# Designing a helical minibinder against a metagenomic tail protein

A methionine projected from a strand of the target, a tail protein from metagenomes, and met side chains from both the second and third helices of a 92-residue minibinder.

Target sequence: MASALNTEKIFSKIAIAMYDHDPGATTAIICSGDGGTTKNYVDMLSYGRFGVEAMLSVIGSSSGMTLLEIVACAATNFSSVVVVKTTGTIAADAVGDYAVLECTAEEIAQLATDNSAALRYAAARITCSNAGDECVVTYILAEPRFAYSGLTATTISA

Starting binder: SSEEEIEEKLEELEEELKNLSKEELEEVIRKIIRLKRMIVMYAKEEYEKAKKAGKSEGDARKIAIDINKKKNKKLKKLVKKFQKVAEKLNKQ

Predicted structure:
């Protein structure tokens, strides 16, 4: 009996990375464990789909994550970004609250055309209400398209 | 205990990575994300216990930070190992 059926379905490309986000500020900071100095990003020439889950892991006081974005940039310094996806203003005010965003390389390519920019790199950019807030951020990458059945976007609950 | 369950799942994940197949990549990613959530929620539980026991906000926060640092460090090492294996599988 042949097992050839299993070999014919395997051309997907999947990757994952997990980062601490320690922003040290209340401004929007690219995913970083050191206040935005070392930026954690992905090269979207390699993957067709990029998903982000940002989960509040520490609160500095009574506040938390207020915004999650996927941003794209032509360079790895993320000095000039285009917003690809956004949650808009949210209230992730309890440890364990999280937000999820997902984009495709096609969406980034369209934005590259619209902005006359070579948008190659993407990252999570996170805004927190308190400099002491921290998140645990997961990047998930797929090619071809990867279904996020276990990581649906969830409204922040009380 | 939640800590024992987390440690057990970290060990299971590490073993699973030794013989990871391309077909298993999505399932293992889901396990990693579930485990991340379990760690954060465990730290939240310990924060709440500390507050209920009368500890200051600062002391309770430190407990949660320490738990997240220790457990997430272990998980992040496994995620790096997963990624190395996945990169090899993706080239095939």
């Amino acid at each position: 009996m042949a097992s050839a059926l299993n070999t014919e379905k395997i051309f997907s490309k999947i990757a994952i990375a997990m980062y601490d986000h320690d922003p040290g500020a209340t401004t929007a900071i690219i995913c970083s464990g050191d206040g935005g100095t070392t930026k954690n990003y992905v090269d979207m020439l390699s993957y067709g789909r990029f998903g982000v889950e940002a989960m509040l892991s520490v609160i500095g006081s009574s506040s938390g994550m207020t915004l999650l974005e996927i941003v794209a940039c032509a360079a790895t310094n993320f000095s000039s970004v285009v917003v690809v996806k956004t949650t808009g203003t949210i209230a992730a005010d309890a440890v364990g609250d999280y937000a999820v965003l997902e984009c495709t390389a096609e969406e980034i390519a369209q934005l590259a055309t619209d902005n006359s920019a070579a948008l190659r790199y993407a990252a999570a950019r996170i805004t927190c209400s308190n400099a002491g807030d921290e998140c645990v951020v997961t990047y998930i990458l797929a090619e071809p398209r990867f279904a996020y059945s276990g990581l649906t976007a969830t409204t922040i609950s009380a | 205990s939640s800590e024992e369950e987390i440690e057990e799942k970290l060990e299971e994940l590490e073993e699973e990575l030794k013989n990871l197949s391309k077909e298993e990549l999505e399932e293992v990613i889901r396990k990693i994300i579930r485990l991340k959530r379990m760690i954060v929620m465990y730290a939240k539980e310990e924060y709440e216990k500390a507050k209920k026991a009368g500890k200051s906000e600062g002391d309770a926060r430190k407990i949660a930070i320490d738990i997240n640092k220790k457990k997430n460090k272990k998980l992040k090492k496994l995620v790096k190992k997963f990624q190395k294996v996945a990169e090899k599988l993706n080239k095939q």

All structures and binding effects described here came from calculation, not experiment. Each mutant was compared with the baseline, the best design up to that point. Residues belong to the binder unless labelled as the target's.

## 1. Met38 to Leu

Met38, in helix 2, had no steady target contact. The mutation was predicted to be tolerated, and the baseline stood. Leucine made no lasting contact either, which probably explained the indifference.

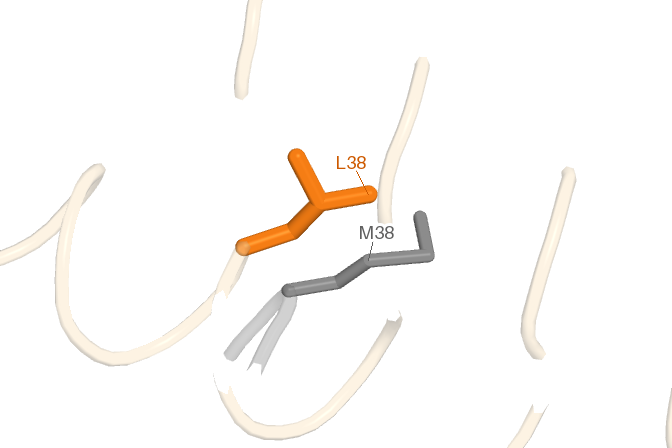
Met38 to Leu, with the old side chain gray and the new orange; target residues, blue in other close-ups, were too distant to draw. Each close-up shows one of several predicted models, with close polar atoms joined by dashes; the discussion ignores those that don't recur across predictions.

## 2. Arg37 to Leu

Arg37, in helix 2, formed a salt bridge with target Glu53 and lay against target Met55 and Tyr98. Leucine was predicted to be damaging. Only the contact with target Met55 survived, suggesting that a hydrocarbon could not replace arginine's reach and polar tip.

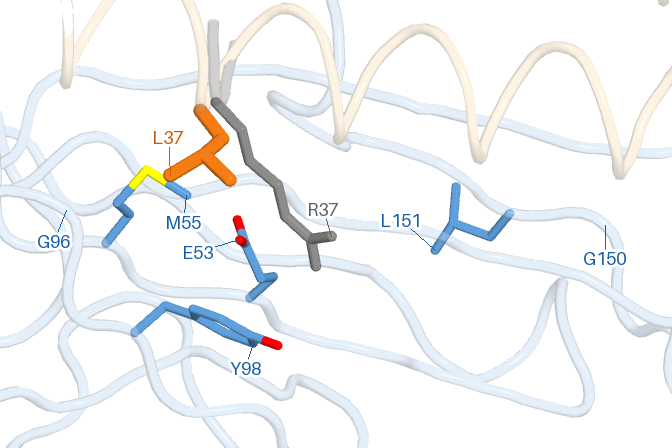
Arg37 to Leu beside target Glu53, Met55 and Tyr98.

## 3. Glu23 to Leu and Glu26 to Lys

In helix 2, Glu23 had no steady partner and Glu26 grazed target Ile14. The pair was predicted to be neutral and was not kept. Leu23 stayed unengaged, while Lys26 formed a salt bridge with target Glu8, perhaps too exposed to add much.

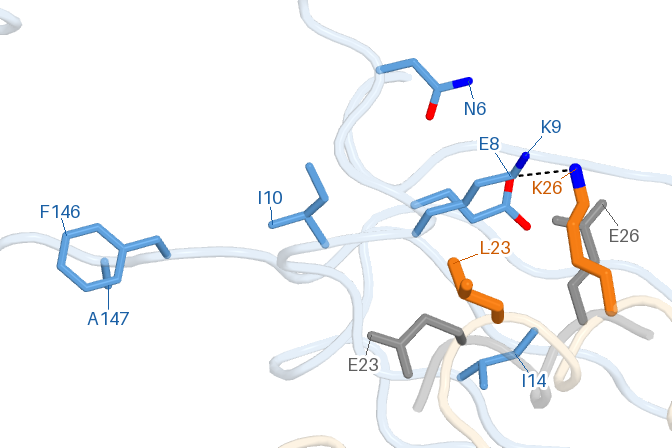
Glu23 to Leu and Glu26 to Lys, with target Glu8, Ile10 and Ile14.

## 4. Arg37 to Tyr and Asn72 to Asp

Arg37 engaged target Glu53, Met55 and Tyr98, while Asn72, in helix 3, touched target Met18. Together the mutations were predicted to be severely damaging. No reliable binding arrangement emerged. Removing positive charge and adding negative charge near target Glu53 and Asp20 may both have contributed.

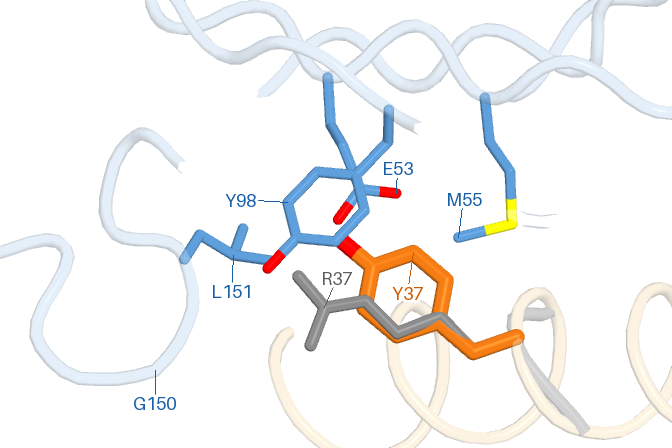
Arg37 to Tyr, overlaid on the earlier pose, near target Glu53, Met55 and Tyr98.

## 5. Gln83 to Asn

Gln83, in helix 3, touched target Ala15 and hydrogen-bonded to the backbone of target Ile16. Shortening it was predicted to be advantageous, and this mutant became the baseline. Asn83 kept both contacts, and Asn90 gained a hydrogen bond to the backbone of target Ser12. The helix may have settled more comfortably, although Lys36 lost two bonds to the target backbone.

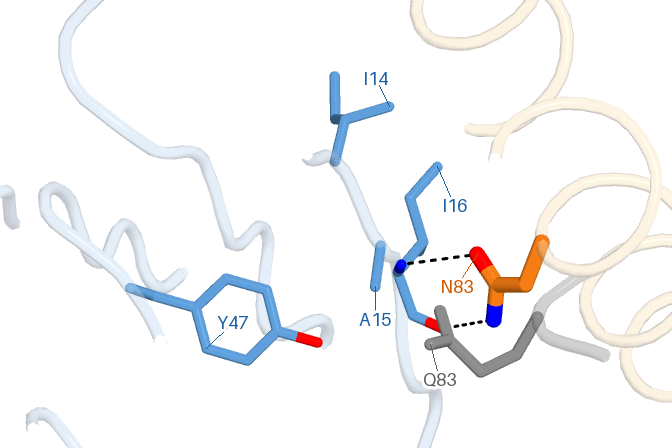
Gln83 to Asn alongside target Ile14, Ala15 and Ile16.

## 6. Val40 to Tyr and Arg61 to Ile

Val40, in helix 2, rested on target Met55 and Ser57; Arg61, in helix 3, hydrogen-bonded to the backbone of target Ile59 and Gly60. The prediction was heavy damage, and the binder could not be placed reliably. Crowding by tyrosine and the loss of arginine's bonds were both plausible causes.

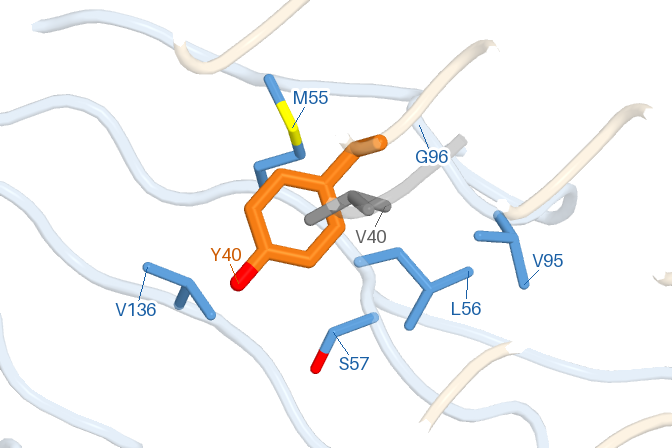
Val40 to Tyr among target Met55, Ser57 and Val95.

## 7. Met41 to Phe and Ala86 to Ile

Met41, in helix 2, brushed target Val95 and Gly96, and Ala86, in helix 3, just reached target Ile14. Enlarging both was predicted to be tolerated, leaving the baseline unchanged. Phe41 met target Gly96 and Ile86 met target Ile14, but this extra packing brought no evident benefit.

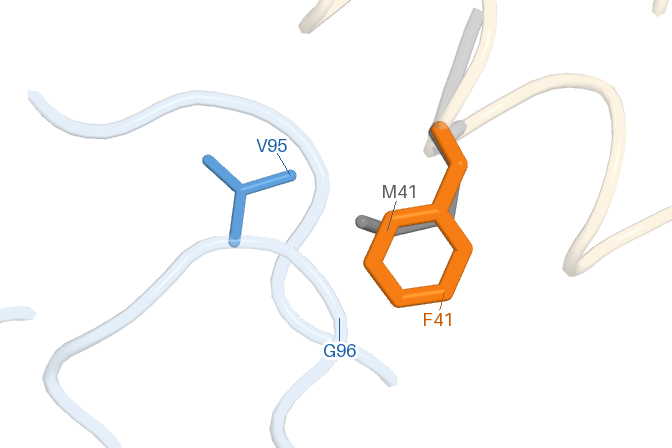
Met41 to Phe next to target Val95 and Gly96.

## 8. Arg37 to Ile

Arg37 still paired with target Glu53 and touched target Met55 and Tyr98. Isoleucine was predicted to be strongly damaging. No dependable complex formed in the model; losing the polar tip probably mattered, though contacts could not explain the severity.

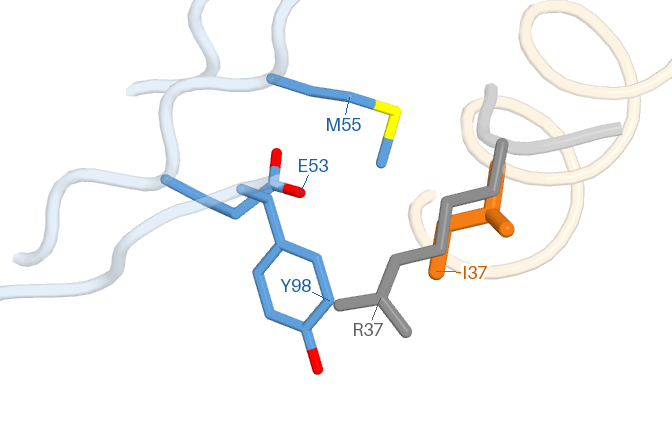
Arg37 to Ile facing target Glu53, Met55 and Tyr98.

## 9. Arg37 to Pro

Proline replaced the same arginine, the partner of target Glu53, Met55 and Tyr98. This mutation was predicted to be damaging. Pro37 touched only target Met55, again implicating the lost reach and polarity. Proline also tends to strain helices, so why it fared less badly than isoleucine was unclear.

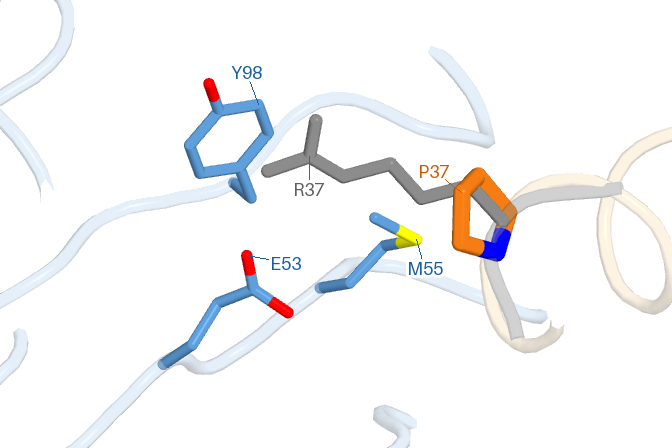
Arg37 to Pro with target Glu53, Met55 and Tyr98.

## 10. Val79 to Ile and Asn90 to Ala

In helix 3, Val79 sat against target Ile16 and Met18, and Asn90 bonded to the backbone of target Ser12. The pair was predicted to be highly advantageous and was carried into the baseline. Ile79 kept valine's partners, Ala90 touched target Lys13, and Asn72 gained contact with target Met18 and a hydrogen bond to target Asp20. Fuller hydrophobic packing and alanine's preference for helices may have helped, but neither mutation was tested alone.

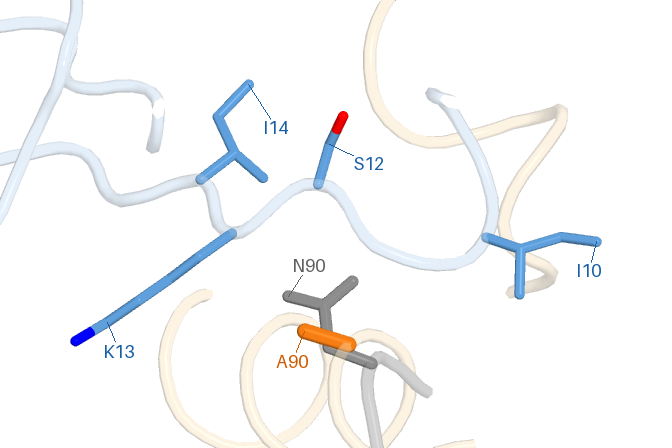
Asn90 to Ala near target Ser12, Lys13 and Ile14.

## 11. Glu14 to Asp and Leu75 to Met

Glu14, in helix 1, had no stable target contact, while Leu75, in helix 3, touched target Met18. Predicted to be tolerated, the mutations were not adopted. Asp14 remained uninvolved and Met75 still met target Met18, suggesting that either hydrophobic side chain served.

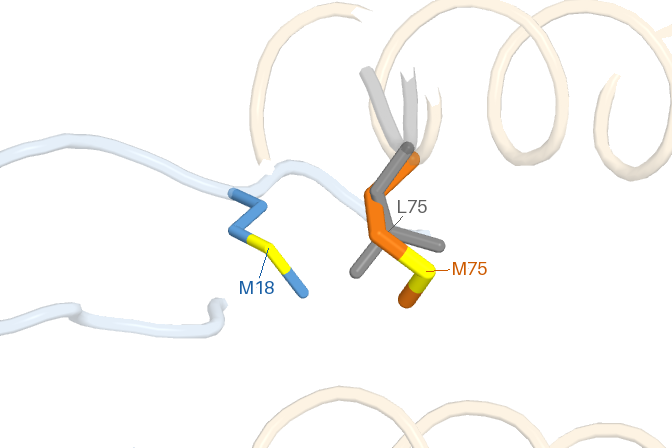
Leu75 to Met against target Met18.

## 12. Lys36 to Glu and Phe82 to Arg

Lys36, in helix 2, formed a salt bridge with target Glu53, hydrogen-bonded to target Thr138 and lay across target Met18, Met55 and Val136. Phe82, in helix 3, touched target Ile16. The combination was predicted to be neutral, so the baseline held. Glu36 kept its contacts with target Met18 and Thr138 but faced the like charge of target Glu53. Arg82 stayed on target Ile16 and bonded to the backbone of target Phe11 and Ile14, possibly offsetting that repulsion.

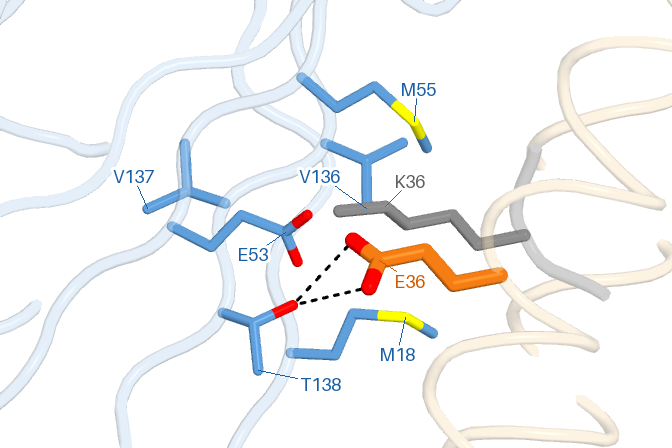
Lys36 to Glu amid target Met18, Glu53 and Thr138.

## 13. Arg61 to Met

In this baseline, Arg61 hydrogen-bonded to the backbone of target Gly132. Its replacement was predicted to be damaging. Met61 merely leaned on target Gly60, and its inability to donate a side-chain hydrogen bond was the likely cost.

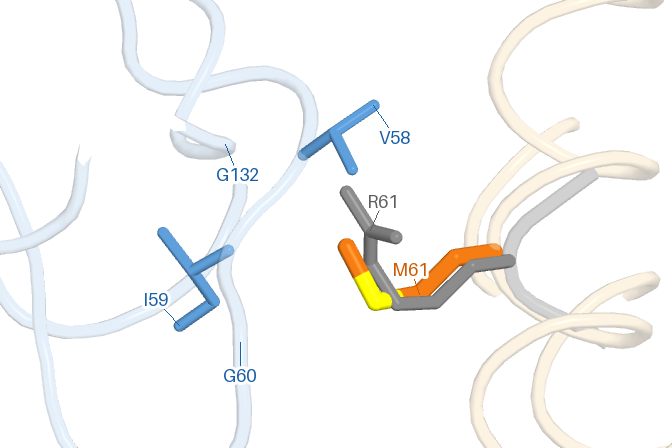
Arg61 to Met beside target Ile59, Gly60 and Gly132.

## 14. Ile33 to Ser and Lys36 to Leu

Ile33, in helix 2, skimmed target Glu53 and Ile140, while Lys36 had polar links to target Glu53 and Thr138. The mutations were predicted to be tolerated but were not retained. Leu36 preserved packing against target Met18 and Val136, and Ser33 hydrogen-bonded to target Glu53, perhaps dividing lysine's work between them.

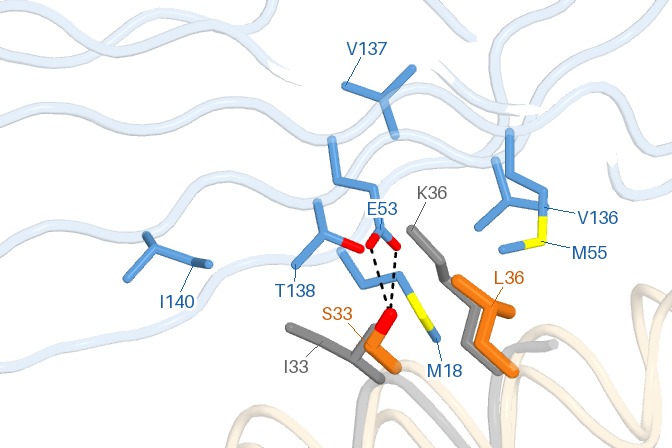
Ile33 to Ser and Lys36 to Leu, with target Met18, Glu53 and Val136.

## 15. Arg37 to Gln and Phe82 to Tyr

Arg37 now touched target Met55 and bonded to the backbone of target Gly96; Phe82 contacted target Ile16. A damaging effect was predicted. Both new residues kept the packing, but Gln37 lacked the backbone bond. Its shorter reach was the likelier cause, although Tyr82 could not be excluded.

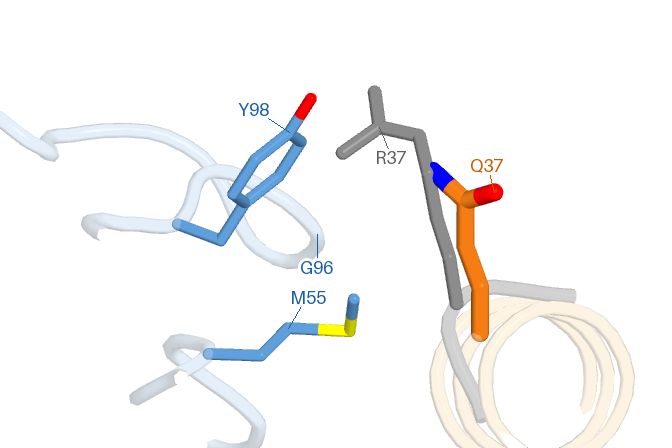
Arg37 to Gln near target Met55, Gly96 and Tyr98.

## 16. Val40 to Leu

Val40 nestled against target Met55 and Ser57. Leucine was predicted to be severely damaging. It kept both partners, but the hydrogen bonds from Arg37 to target Gly96 and from Asn72 to target Asp20 disappeared. The extra bulk probably shifted the binder, at a cost that Arg37's restored salt bridge to target Glu53 did not cover.

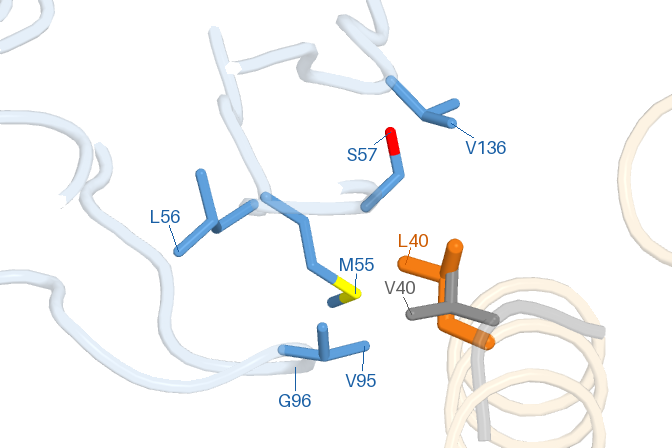
Val40 to Leu among target Met55, Ser57 and Val136.

## 17. Val40 to Glu and Ile79 to Met

Val40 contacted target Met55 and Ser57, and Ile79 covered target Ile16 and Met18. Changing both was predicted to be very damaging, and no trustworthy arrangement resulted. A larger, charged side chain in valine's place was a plausible cause, though the mutations were not separated.

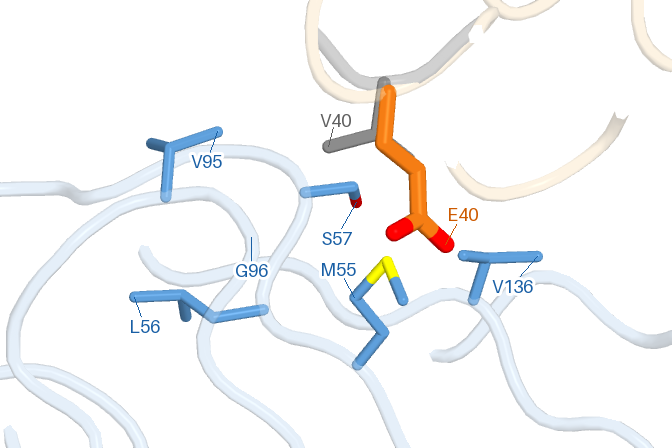
Val40 to Glu, overlaid on the earlier pose, beside target Met55, Ser57 and Val95.

## The best design and what the predictions favored

Mutant 10 was best overall and was predicted to be far better than the start. It carried Gln83 to Asn, Val79 to Ile and Asn90 to Ala.

Final binder: SSEEEIEEKLEELEEELKNLSKEELEEVIRKIIRLKRMIVMYAKEEYEKAKKAGKSEGDARKIAIDINKKKNKKLKKLIKKFNKVAEKLAKQ

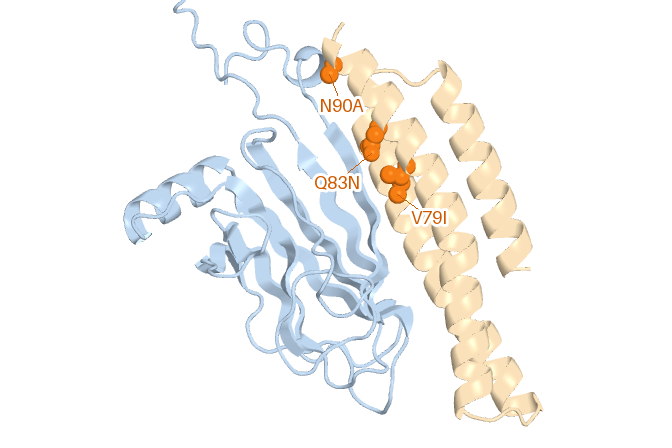
The final complex, with the target pale blue, the binder pale orange and side chains that differ from the start as orange spheres.

The predictions favored hydrophobic cover for target Ile14, Ile16 and Met18, supplied by Ile29, Leu75, Ile79 and Phe82. They preferred Ile79 and Ala90 as a pair, and a short amide, Asn83, against the target backbone. Asn72 and Lys76 provided polar partners for target Asp20. Lys36, despite its many contacts, was replaceable alongside a second mutation, and extra contacts from positions 26, 41 and 86 added little.

Above all, the predictions favored a compact valine at position 40, against target Met55 and Ser57, and long hydrogen-bond donors at two sites: Arg37 near target Glu53 and Gly96, and Arg61 near the target's loop backbones. They argued against enlarging Val40 or exchanging either arginine for an uncharged side chain.